User: The target is an HTH marR-type domain-containing protein from Bacilli.

Target sequence: MDLRKLSQLLYQIKIISQEGTALFEKKTGFSLTRYELLMFLSEHGECLQSQIQLEMKIDNAAISRHLKILEEKGYVIRKRNPENNREVFVLLSEKATKELAQCEKDHQNSNNSLCLSLSEKELIELTRLLDKLYQNTDE

Starting nanobody, numbered sequentially: QWQLVESGGGLVQAGGSLRLSCTASGFTVSINIMGWYRQTAGNEREWVAFIFAVGITFYADSVKGRFTISRDNAKNTVYLQMNSLKPEDTAVYYCAAERLEDDKISWGQGTPVTVSS

Folding the sequences together gives this model.
Amino acid sequence: MDLRKLSQLLYQIKIISQEGTALFEKKTGFSLTRYELLMFLSEHGECLQSQIQLEMKIDNAAISRHLKILEEKGYVIRKRNPENNREVFVLLSEKATKELAQCEKDHQNSNNSLCLSLSEKELIELTRLLDKLYQNTDE
Amino acid sequence: QWQLVESGGGLVQAGGSLRLSCTASGFTVSINIMGWYRQTAGNEREWVAFIFAVGITFYADSVKGRFTISRDNAKNTVYLQMNSLKPEDTAVYYCAAERLEDDKISWGQGTPVTVSS
């Protein structure tokens, strides 16, 4: 693949990401990153802040900003580890649990989806290709 | 060499739950495509669920809403939580790992699940 084709592909990915992120926030009211953070907590339960940072691959300053916003909105609760003051546990609030469930209901009732033009088989293949791309950036 | 060991299968009544486990050795679960397949007598293996390296999951239509694939990277283990089991879920369940470098699939030995009516 020559440099020009690679550049065009990467630019297309950039635009799709920007437009998809903006649409997600418009339809759900959550930034994509904060939604993913809340869903991580919903799926894993109470976690260390450092664990969330590692698993979501978000830098330390960014994770702190997102958690502060979520805490101020009443979506997360942060607790200091009684056995190690440097460790902060994070958990999902009851408010967030209810609002995430409502957000899912609203999405399922929507006539519009970001992936309307792709079949499930195509989505699986796209995800496989994204996994291959992702592994190259980690190495 | 890549090895997968399943556990957690057995006999359960319809409506019940089981959790299958798949422990990997020789490779890291979190950087590969992991999945569960099942096979009934006289049929080919069919996919049930995938979890991709970035964490995105997919489910076959027949199990959506009832089954959940997850992983514990610290234990190098993949799970399949099976709820609201039906007799149609009776099969041998296989853990699978897809090697992204060459697209080859490594299989576990299989764990039988029987759902009685």

All structures and outcomes here are computed predictions, not measurements.

What does F58I do? The binder's Phe58, in CDR2, rests against target Leu123, Ile124 and Thr127.

Model: The variant ranks lower than the starting design, so Phe58 stays. No reliable pose emerges, but isoleucine probably covers this stretch of helix less well than a broad ring.

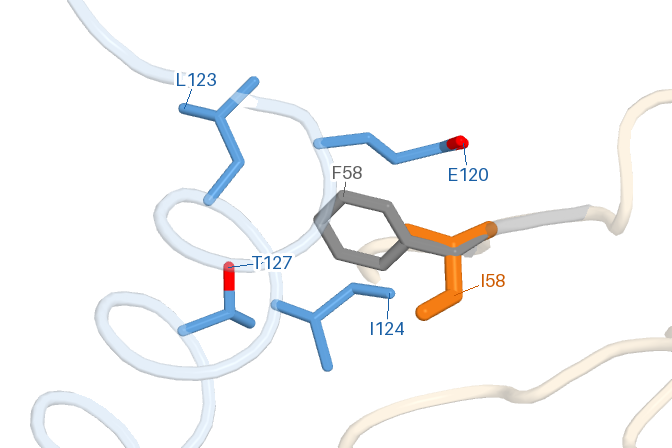
F58I overlaid on the earlier pose, with the old side chain gray, the new one orange, and target Leu123, Ile124 and Thr127 blue. These views use one predicted model apiece and draw its polar contacts as dashes; only those that persist from model to model count as bonds in the text.

User: What about L100N in CDR3, where leucine touches target Gln135?

Model: It is a predicted loss, and leucine remains. The binder's placement is uncertain, though a small polar amide may be a poor substitute for nonpolar packing.

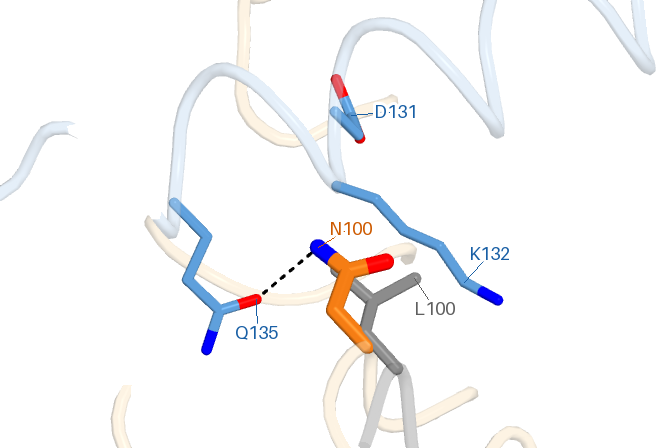
L100N beside target Asp131, Lys132 and Gln135.

User: Val54 in CDR2 contacts target Tyr134, and its backbone hydrogen-bonds to Asp131. How does V54E fare?

Model: It is inferior by the score and is dropped. There is no dependable pose, but a carboxylate could be repelled by Asp131 and would offer Tyr134 less nonpolar surface.

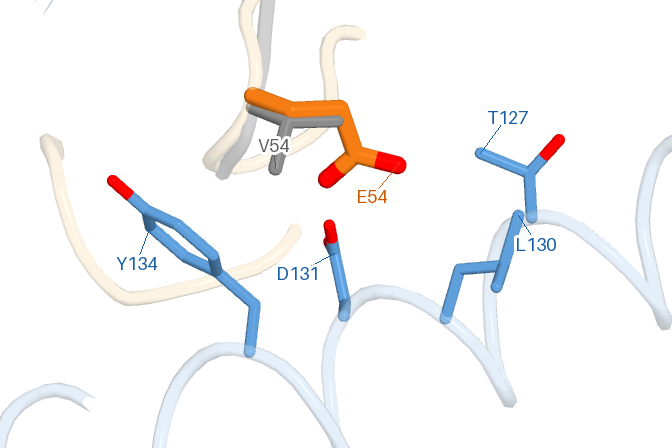
V54E overlaid on the earlier pose, near target Asp131 and Tyr134.

User: And I33E with A53H? Ile33 in CDR1 lies against target Arg128, while the backbone of Ala53 in CDR2 hydrogen-bonds to target Asp131.

Model: The pair ranks lower, so neither is kept. Glutamate might seem a natural partner for Arg128, but no trustworthy pose supports that, and the two effects cannot be separated.

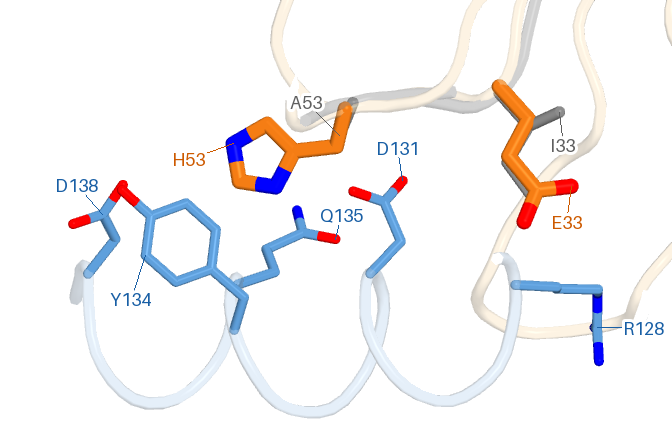
I33E and A53H with target Arg128, Asp131 and Tyr134.

User: What if A53R comes with F58W? Ala53 has that backbone bond to target Asp131, and Phe58 covers target Leu123, Ile124 and Thr127.

Model: The result is a predicted loss, leaving the start as the best design so far. The complex is not modelled with confidence. Either larger side chain might fit poorly.

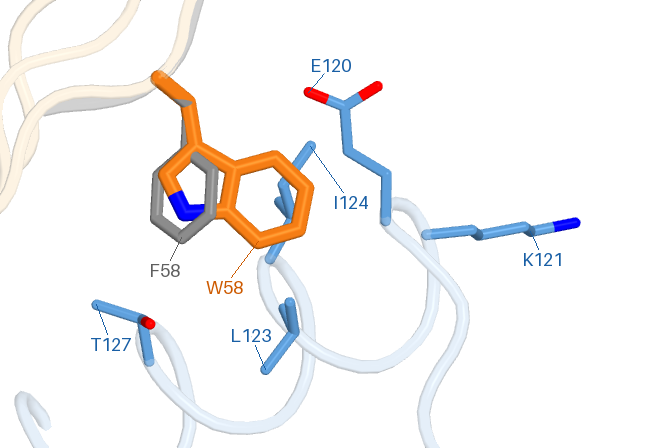
F58W overlaid on the earlier pose, near target Leu123, Ile124 and Thr127.

User: Ile31 in CDR1 makes a backbone hydrogen bond to target Gln135. What happens with I31K?

Model: This variant ranks higher and becomes the best design so far. Lys31 only grazes Gln135, while binder Leu100 gains contact with target Asp131. The loops may settle differently, but the lysine's own contacts do not explain the gain.

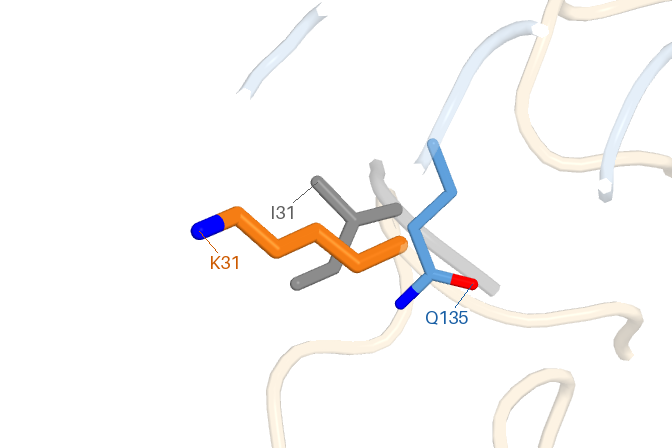
I31K beside target Gln135.

User: On that background, how does A53L do? The alanine's contact is its backbone bond to target Asp131.

Model: It is superior by the score and is carried forward. Leu53 keeps the bond and also presses against Asp131, although binder Val54 loses its backbone bond to that residue. The added packing plausibly outweighs the loss.

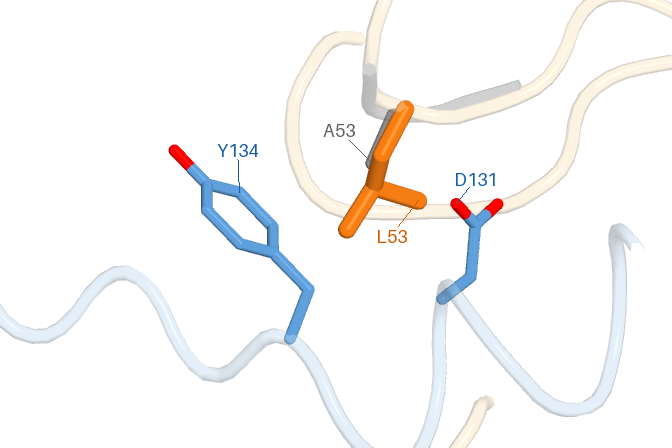
A53L with target Asp131 and Tyr134.

User: What about V54F with F58Y? Val54 touches target Tyr134, and Phe58 sits on target Leu123, Ile124 and Thr127.

Model: Together they give a predicted gain, and both join the best design so far. Phe54 still meets Tyr134. Tyr58 preserves the ring's contacts and adds hydrogen bonds to Thr127 and the backbone of Leu123. Those bonds may help, as may pairing two rings at Tyr134, but neither replacement can be credited alone.

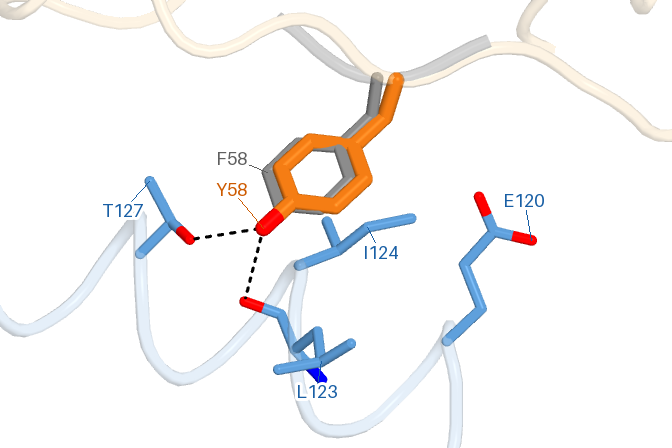
F58Y against target Leu123, Ile124 and Thr127.

User: Leu53 now has both packing and a backbone bond with target Asp131. What does L53R change?

Model: The ranking is about the same, so Leu53 stays. Arginine keeps both contacts, reaches target Tyr134 and forms a salt bridge with target Asp138. The cost of desolvating and ordering it may cancel those additions. Its acceptance here points toward Trp58 in the earlier A53R and F58W loss, though the background differs.

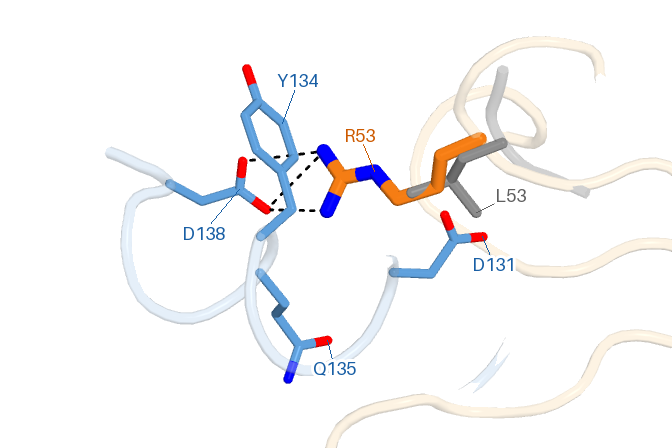
L53R among target Asp131, Tyr134 and Asp138.

User: How about F52N with L100N? Phe52 in CDR2 spans target Thr127, Arg128 and Asp131, and Leu100 touches target Asp131 and Gln135.

Model: This variant ranks far lower and is set aside. It has no reliable pose. Both replacements trade nonpolar surface for a small amide, and L100N has already ranked lower alone, so the share due to F52N is unclear.

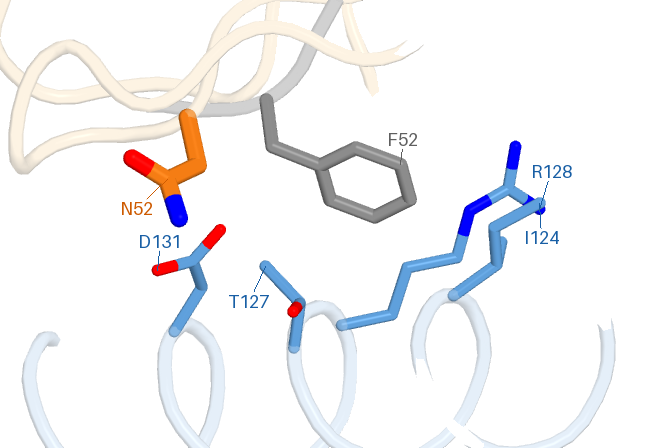
F52N near target Thr127, Arg128 and Asp131.

User: Glu98 in CDR3 lies against target Arg128 and forms a salt bridge with it. What follows from E98N?

Model: The score is essentially level, and Glu98 is retained. Asn98 makes no consistent target contact, but binder Asp103 picks up a salt bridge with Arg128, which may compensate.

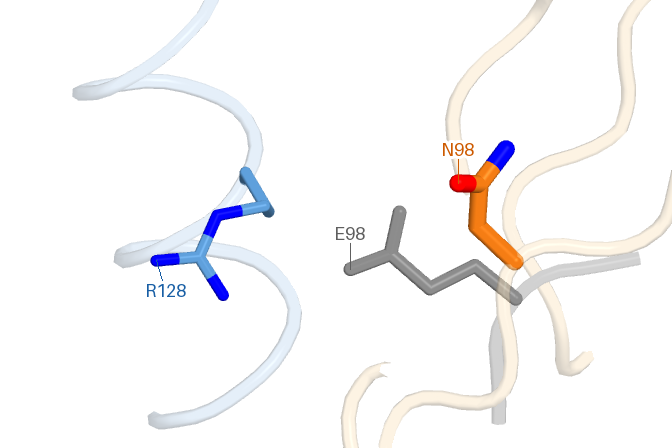
E98N beside target Arg128.

User: And L100I, at the leucine touching target Asp131 and Gln135?

Model: There is no clear predicted gain or loss, so leucine stays. Ile100 holds both contacts and adds target Lys132. Given the asparagine result, nonpolar character seems to matter more here than branching.

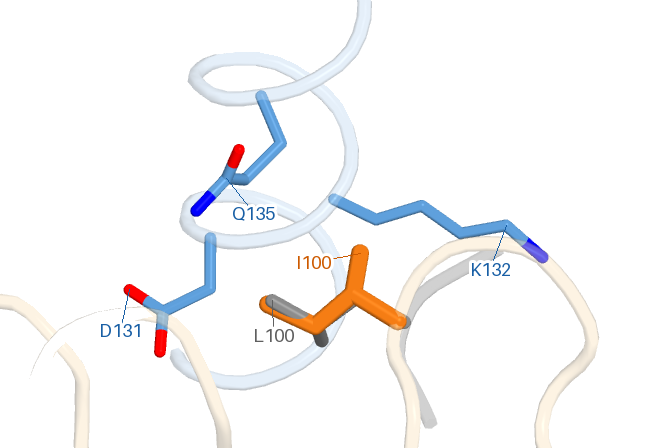
L100I with target Asp131, Lys132 and Gln135.

User: What do F52L and F54W do together? Phe52 covers target Thr127, Arg128 and Asp131, while Phe54 meets target Tyr134.

Model: The combination is far inferior by the score and is not kept. The binder cannot be placed with confidence. Either the missing ring at 52 or the bulkier one at 54 could be responsible.

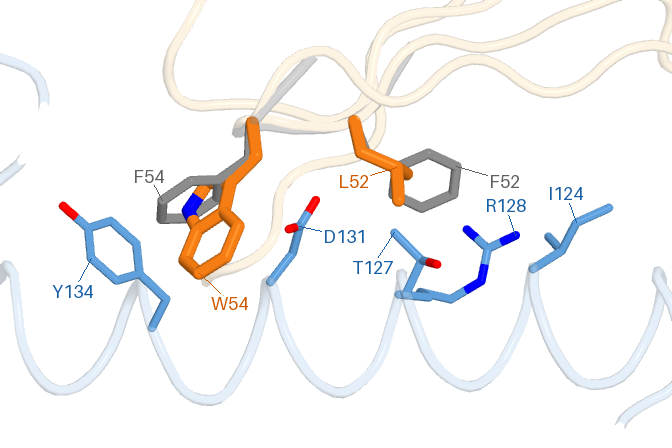
F52L and F54W overlaid on the earlier pose, near target Thr127, Arg128, Asp131 and Tyr134.

User: What about F54W alone, changing the ring next to target Tyr134?

Model: It ranks about level with the best design so far, which keeps Phe54. Trp54 maintains the Tyr134 contact and also reaches target Lys57. The site appears to have room for it, which casts suspicion on F52L in the pair.

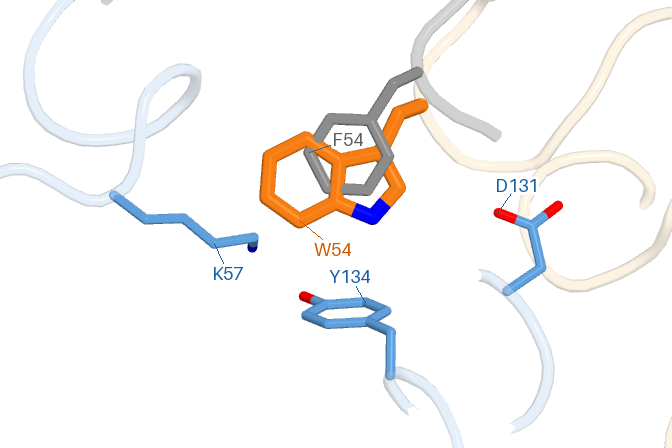
F54W with target Lys57, Asp131 and Tyr134.

User: E98R reverses the charge of the glutamate paired with target Arg128. How does it rank?

Model: About the same, and it is not adopted. Arg98 rests against Arg128 despite their like charges, and binder Asp103 again bridges to Arg128. That may offset the repulsion, and it suggests the Glu98 salt bridge is dispensable.

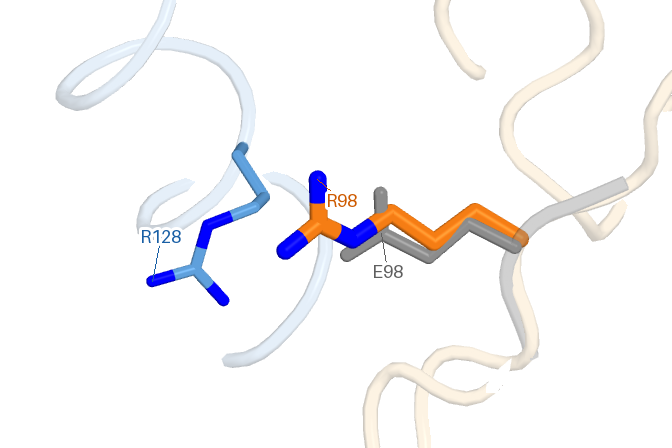
E98R beside target Arg128.

User: What does F52Y do to the ring lying across target Thr127, Arg128 and Asp131?

Model: The score hardly moves, so Phe52 remains. Tyr52 touches the same residues, presumably because the ring is preserved. Elsewhere, binder Asp103 gains a salt bridge with Arg128, and binder Phe50 loses contact with target Ile124.

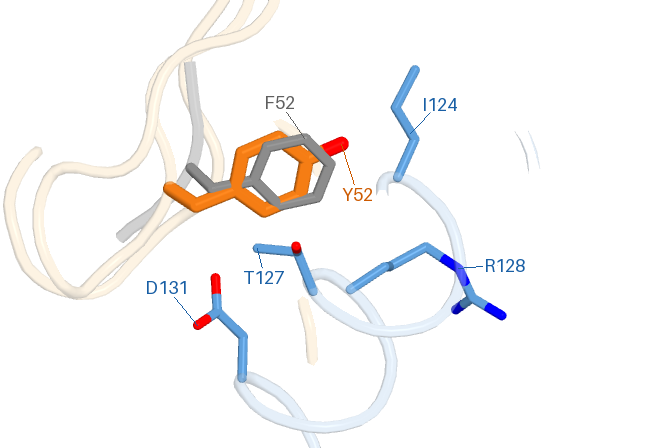
F52Y against target Ile124, Thr127, Arg128 and Asp131.

User: Asp103 in CDR3 forms a salt bridge with target Lys132. What about D103N?

Model: It is neither superior nor inferior by the score, and Asp103 stays. Asn103 only brushes Lys132, so that salt bridge probably contributes little.

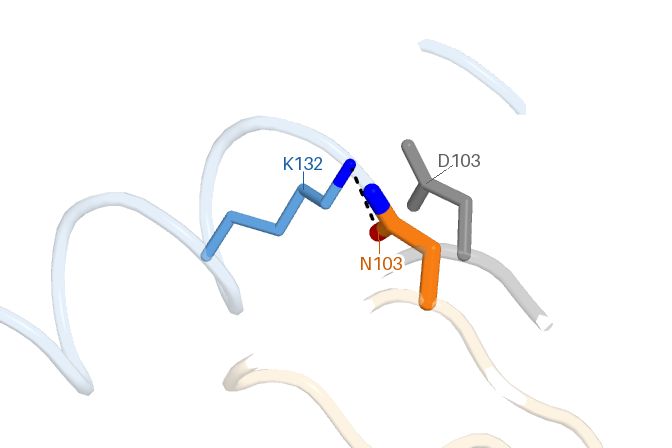
D103N near target Lys132.

User: And F52L alone, at the phenylalanine on target Thr127, Arg128 and Asp131?

Model: It brings a large predicted loss, so Phe52 is kept. No dependable pose emerges, and this replacement is enough to account for the drop seen with F54W alongside it. Since tyrosine is tolerated, the site likely needs a flat aromatic face that leucine cannot supply.

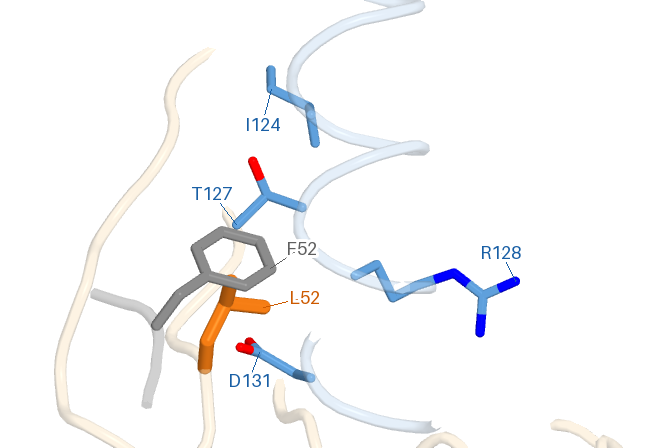
F52L near target Thr127, Arg128 and Asp131.

User: Which design is best overall?

Model: The one carrying I31K, A53L, V54F and F58Y. It ranks far higher than the start, and its predicted interface is moderately confident.

Its sequence: QWQLVESGGGLVQAGGSLRLSCTASGFTVSKNIMGWYRQTAGNEREWVAFIFLFGITYYADSVKGRFTISRDNAKNTVYLQMNSLKPEDTAVYYCAAERLEDDKISWGQGTPVTVSS

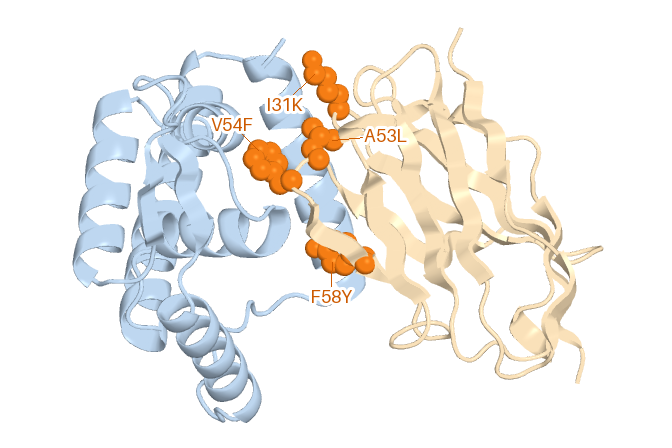
The whole final complex, with the target pale blue, the binder pale orange and the side chains that differ from the start as orange spheres.

User: What does this target want from a binder?

Model: The predictions favor a CDR2 that lays rings along the target helix from Leu123 to Tyr134. The clearest need is phenylalanine or tyrosine at binder position 52. Tyr58, which combines packing with hydrogen bonds, is favored together with Phe54, where tryptophan does about as well. Position 53 suits a longer side chain, leucine or arginine, that covers target Asp131 while the backbone bonds to it. Outside CDR2, position 100 suits leucine or isoleucine, and lysine ranks above isoleucine at 31 for unclear reasons.

The predictions disfavor losing the ring at binder position 52 or 58, glutamate at 54 and asparagine at 100, as well as the pairs I33E with A53H and A53R with F58W. Adding a salt bridge at 53 or removing one at 98 or 103 changes little, so predicted binding seems to rest more on well-fitted aromatic and nonpolar surfaces than on any single charge pair.